# Designing a minibinder against a dinitrogenase iron-molybdenum cofactor biosynthesis protein from Bacteroidota

Target sequence: MKIAFAIQKQEGWDSIINSRFGRTENFALYDEKSDSFSYKSNEENVDAGHGAGIQASQIVVNFGAEVVITGGSYGPKAFDVLKAAKIKTFSQVGEITLKEAYKNFKANKYSETLESDK

Starting binder sequence: SPPEEARRLLRLGRRQIRRARAGGGEEARAEIRRLIADFYILKESAPDDPEVRRRYEELMRESS

The predicted pose of the binder on its target:
């Protein structure tokens, strides 16, 4: 399974999850089959006005993610793109390490997000 | 015009889905997800055009 995380810095398992999806600095993709990370910078969107959520969602989809995990919530446009692409969305995990977020996800401690943040 | 451009690009979408499926496996599924996101964004570029909406909905049925 390929899992995307909204992260602050690219630090592998030590990466800190970002509460912001559209304006996060980076995305990590964890590939469970290969036990490896890949990254995409989102830094041009950190200070963006509108449209950051759609661009962030495109990054996650283009990365090949099946699941995305974010520390806070999704904006409505970002959520609509992810939902249309049938990516499973998880949110409100907090600004914890990627390692802890992954452990909790695999332990079924998170519920799939059914609504965007308004 | 955004409605004409969206109509044109969505019209090509059926072939793109069929070509992506030909690869099979997880790569095919990942490519179809990318296409679906692109189609959604095209649909939103012309939100008041009913033909754009109809083409998008047709593509979603074909992508399932």
């Amino acid at each position: 399974m390929k899992i995307a995380f909204a992260i602050q810095k690219q630090e592998g398992w030590d990466s800190i999850i970002n509460s912001r999806f559209g304006r996060t600095e980076n995305f990590a993709l964890y590939d469970e089959k290969s036990d490896s990370f890949s990254y995409k910078s989102n830094e041009e969107n950190v200070d963006a006005g509108h449209g950051a959520g759609i661009q962030a969602s495109q990054i996650v989809v283009n990365f090949g993610a099946e699941v995305v995990i974010t520390g806070g919530s999704y904006g409505p446009k970002a959520f609509d793109v992810l939902k249309a692409a049938k990516i499973k969305t998880f949110s409100q995990v907090g600004e914890i390490t990627l390692k802890e977020a992954y452990k909790n996800f695999k332990a079924n401690k998170y519920s799939e997000t059914l609504e965007s943040d308004k | 015009s955004p409605p004409e451009e969206a109509r044109r690009l969505l019209r090509l979408g059926r072939r793109q889905i069929r070509r992506a499926r030909a690869g099979g496996g997880e790569e095919a599924r990942a490519e179809i997800r990318r296409l679906i996101a692109d189609f959604y964004i095209l649909k939103e570029s012309a939100p008041d055009d009913p033909e754009v909406r109809r083409r998008y909905e047709e593509l979603m049925r074909e992508s399932s």

All structures and outcomes described here are a structural model's predictions, plausible but unverified by experiment.

## Step 1: R33H + I36M + Y40Q

The starting binder served as the first template, the best design so far. In its helix 2, R33 grazed the target around V61 and A85, I36 rested on target A84 and A85, and Y40 lay against target D80, V81 and A84, hydrogen-bonding to D80.

R33H + I36M + Y40Q was likely detrimental to binding. No reliable pose emerged. Losing the aromatic ring may have mattered, but the three substitutions could not be judged separately.

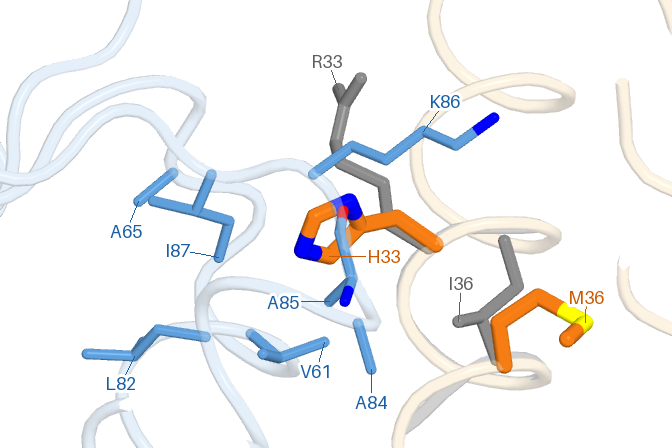
R33H and I36M overlaid on the template's pose near target V61, A84 and A85, with old side chains gray, new ones orange and target residues blue. In every panel, a dashed line is a polar contact in that particular model; the text follows the consensus of the predictions, so the two can differ.

## Step 2: M60Q

Binder M60, in helix 3, had no consistent contact with the target. The M60Q variant was expected to bind on par with the template and was not kept.

Q60 only brushed target A84, while contact with target A85 passed from binder I36 to R33. The polar amide seemed tolerated but added little alone.

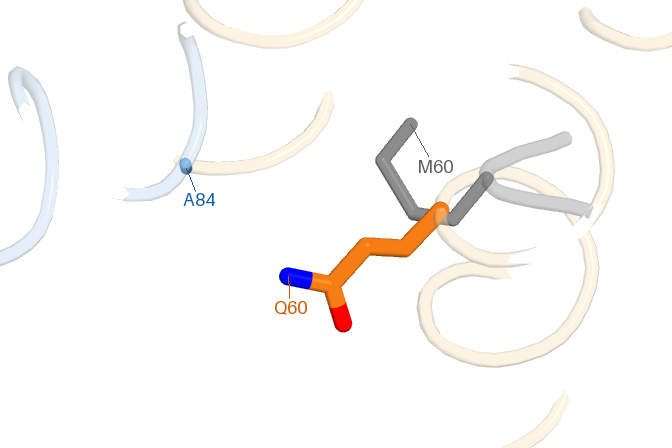
M60Q beside target A84.

## Step 3: A37W

Binder A37, in helix 2, sat against target V61. With A37W, the predicted grip was looser than before.

The model could not place the variant with confidence. A large indole probably did not fit where a methyl group had met the target.

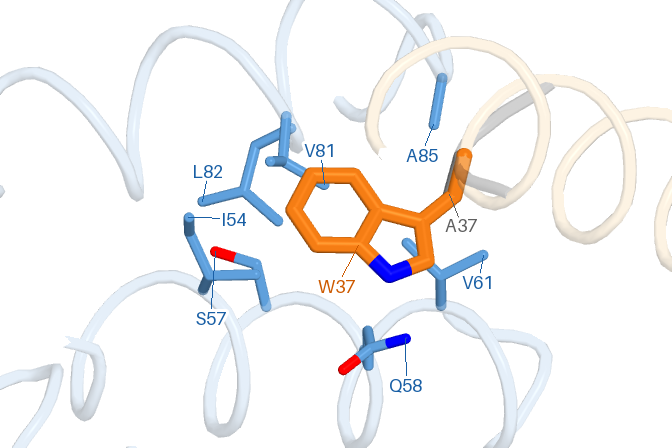
A37W overlaid on the template's pose among target I54, Q58, V61 and V81.

## Step 4: R34F

Binder R34, in helix 2, lay along target V61 and N62. R34F was likely harmful to binding.

The pose became uncertain. Arginine offers a flexible hydrocarbon stem and a polar tip, which plausibly suited a valine next to an asparagine better than a rigid ring did.

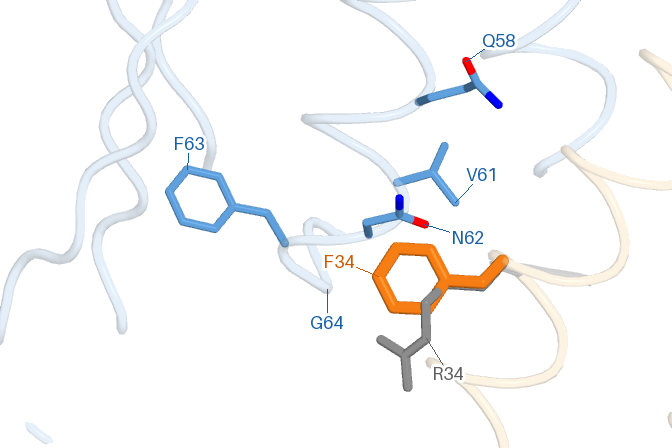
R34F overlaid on the template's pose near target V61 and N62.

## Step 5: E4R + F39L + M60Q

Binder E4, F39 and M60, in helices 1, 2 and 3 respectively, all lacked lasting target contacts. The E4R + F39L + M60Q variant was predicted to bind far more strongly and became the template.

R4 and L39 made no steady contacts either, but Q60 now hydrogen-bonded to target K86 and the backbone of A84. Binder I36 loosened from target A84 and A85, and binder Y40 lost its bond to target D80. Since M60Q alone had been neutral, one or both of the other substitutions seemed necessary, perhaps to adjust how the helices sat.

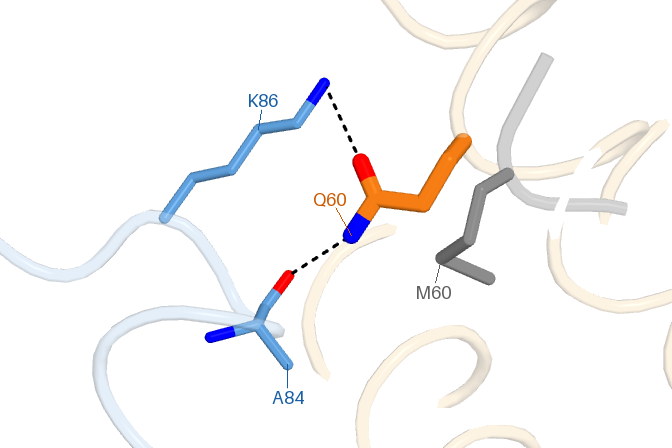
M60Q with target A84 and K86.

## Step 6: L42V

Binder L42, in helix 2, did not regularly touch the target. With L42V, the computed grip was much looser.

No dependable pose remained, and the contacts did not explain why. Valine, branched close to the backbone, favors helices less than leucine and may have unsettled the binder itself.

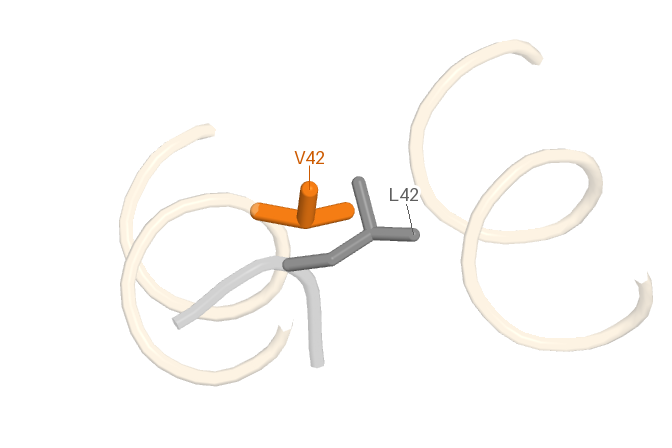
L42V, with no target residue close enough to be drawn.

## Step 7: S63A

Binder S63, in helix 3, hydrogen-bonded to target K86. S63A was likely unfavorable for binding.

A63 kept no stable contact with the target. Removing the hydroxyl presumably cost a useful polar link.

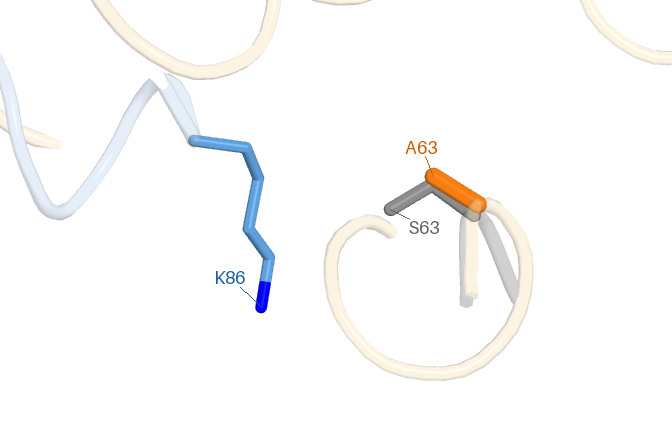
S63A next to target K86.

## Step 8: R34D

In this template, binder R34 pressed against target V61 and N62 and hydrogen-bonded to the N62 backbone. The R34D variant was expected to bind far more weakly.

It had no trustworthy pose. Short and negative, aspartate could probably neither cover the valine nor donate a hydrogen bond. Like phenylalanine, it lacked arginine's long reach and polar donor tip.

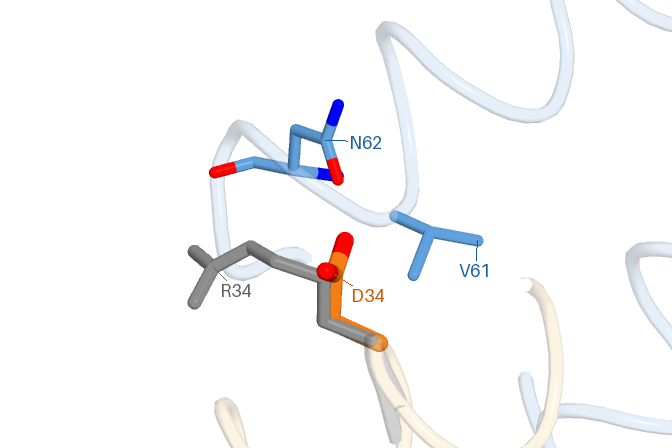
R34D overlaid on the template's pose beside target V61 and N62.

## Step 9: E26R + Y56W + S63R

Binder E26, in helix 2, sat near the similarly charged target E66. In helix 3, Y56 skimmed target A84 and S63 bonded to target K86. With E26R + Y56W + S63R, the modelled grip was much looser.

The complex could not be placed reliably. R63 might have repelled target K86, or W56 might have been too bulky, but no single cause was isolated.

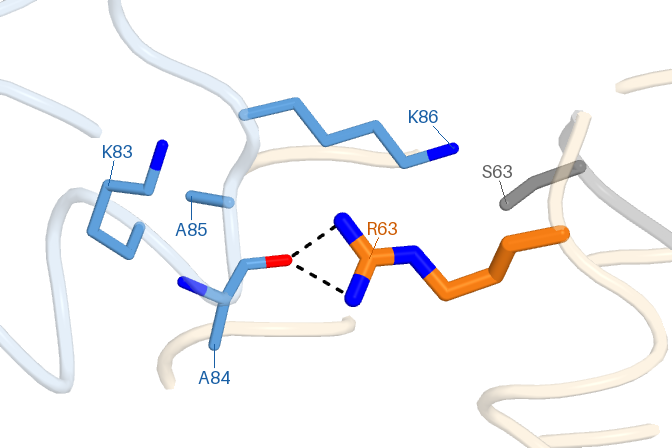
S63R near target K83, A84, A85 and K86.

## Step 10: I36L

Binder I36 by now only grazed target A84 and A85. I36L was likely highly beneficial for binding and gave the next template.

L36 nestled against target K86, while binder R33 settled on target A85 and binder Y56 on target A84. Q60 lost both its hydrogen bonds, so the gain evidently did not need them. Leucine branches farther from the backbone than isoleucine, which may have let it meet the lysine's hydrocarbon stem.

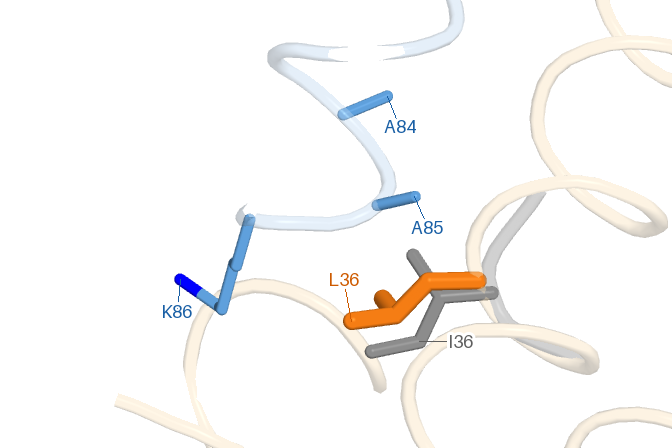
I36L with target A84, A85 and K86.

## Step 11: A37K

Binder A37 still rested on target V61. The A37K variant was predicted to bind much more weakly.

The pose shifted, leaving K37 without a steady partner. Binder E26, R33 and I41 moved away from target E66, A85 and I54, respectively. Together with A37W, this suggested room for only a small side chain.

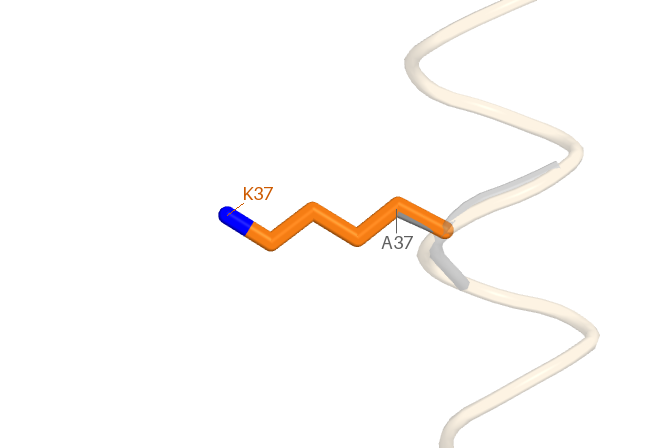
A37K, with the old binder overlaid on the new pose and no target residue close enough to be drawn.

## Step 12: S45G

Binder S45, in helix 2, had no persistent target contact. With S45G, the predicted grip was tighter, and the variant became the template.

G45 also stayed off the target. However, binder Q60 bonded to the backbone of target A84 and, through its own backbone, to target K86, which also gained a bond from binder S63. Glycine's flexibility may have helped helix 3 settle into place.

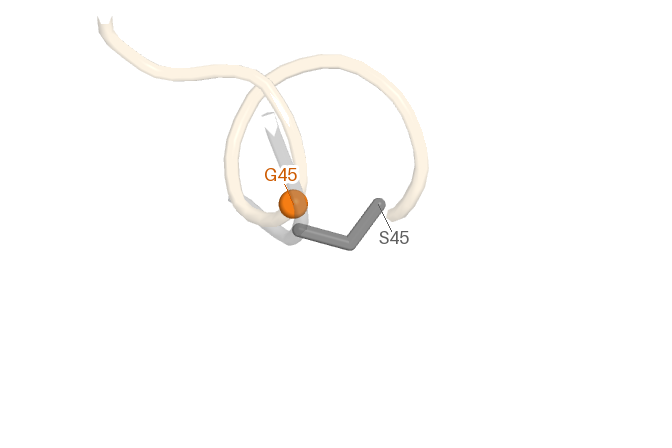
S45G, with no target residue near enough to be shown.

## Step 13: E26K

Binder E26 touched target E66 despite their shared negative charge. E26K was likely detrimental to binding.

K26 ended up near target K33, apparently exchanging one repulsion for another. Binder Y40 regained its bond to target D80, but Y56 left target A84 and Q60 lost its bonds to target A84 and K86. A charge reversal has to suit all nearby charges.

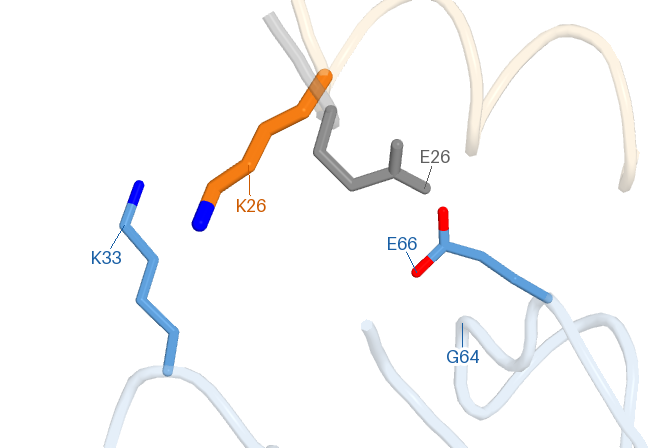
E26K with target K33, G64 and E66.

## Step 14: L36Q

Binder L36 leaned on target K86. The L36Q variant was expected to bind far more weakly than the template.

Q36 lay against target A85 instead, and binder Q60, S63 and S64 all lost their hydrogen bonds to target K86. The bond from binder Y40 to target D80 returned without rescuing the result. Leucine's nonpolar packing had probably held the lysine in position for its polar partners.

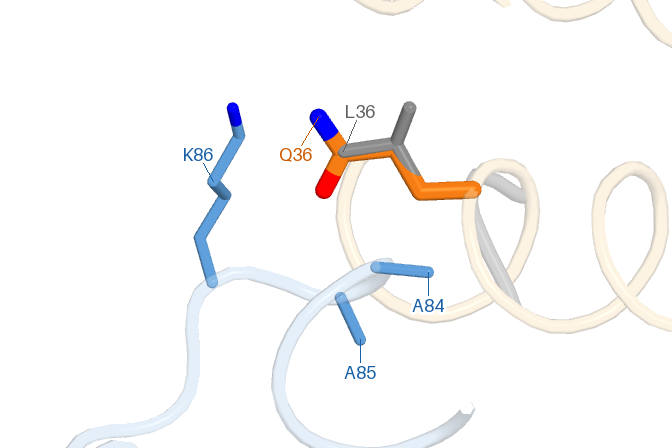
L36Q beside target A84, A85 and K86.

## Step 15: Y40K

Binder Y40 covered target D80, V81 and A84. With Y40K, the computed grip was much looser.

No convincing pose was found. Although lysine could in principle pair with D80, the ring's broad contact with the valine and alanine was probably worth more.

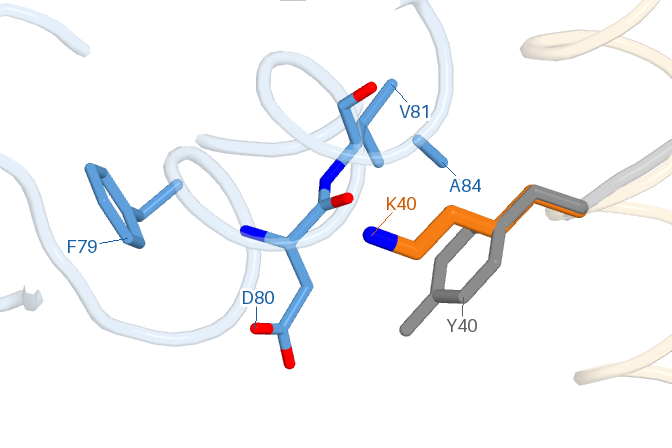
Y40K overlaid on the template's pose near target D80, V81 and A84.

## Step 16: R33Y + R34K + I41M

In helix 2, binder R33 contacted target E66 and A85 and hydrogen-bonded to the A65 backbone. R34 lay on target V61 and N62, and I41 on target I54, Q58 and V81. R33Y + R34K + I41M was likely very damaging to binding.

The model gave no secure pose. Three established contact residues had changed together, so their individual effects remained unknown.

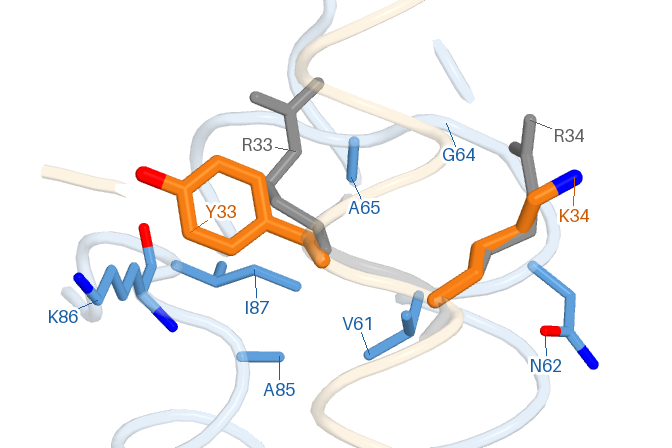
R33Y and R34K overlaid on the template's pose near target V61, N62, A65 and A85.

## What this target wants from a binder

The best design came from step 12 and carried E4R + I36L + F39L + S45G + M60Q. It had a confidently modelled interface and was predicted to bind far better than the starting binder.

Final binder sequence: SPPREARRLLRLGRRQIRRARAGGGEEARAEIRRLLADLYILKEGAPDDPEVRRRYEELQRESS

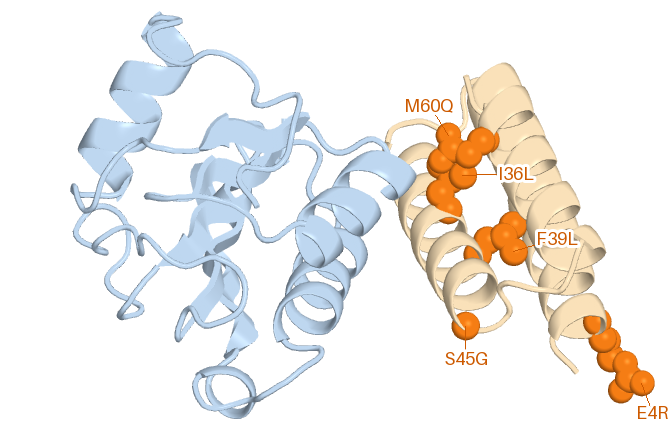
The final complex, with the target pale blue, the binder pale orange and side chains that differ from the start as orange spheres.

The predictions favored a largely nonpolar face on binder helix 2: a small alanine at 37 against target V61, tyrosine at 40 over target D80, V81 and A84, and leucine at 36 against target K86. Binder I41, on target I54, Q58 and V81, and R33, near target A65, E66 and A85, extended the interface, though neither was varied alone. At binder position 34, arginine's long stem and polar tip were preferred beside target V61 and N62.

At the binder's C-terminal end, the favored arrangement put Y56 on target A84 and the polar Q60, S63 and S64 around target K86. Away from the interface, the model preferred leucine at 42, glycine at 45, and the pair R4 and L39 alongside Q60.

The predictions argued against large side chains at binder position 37, phenylalanine or aspartate at 34, glutamine at 36, valine at 42 and alanine at 63. They also disfavored lysine at 26 or 40, even though an acidic target residue lay beside each.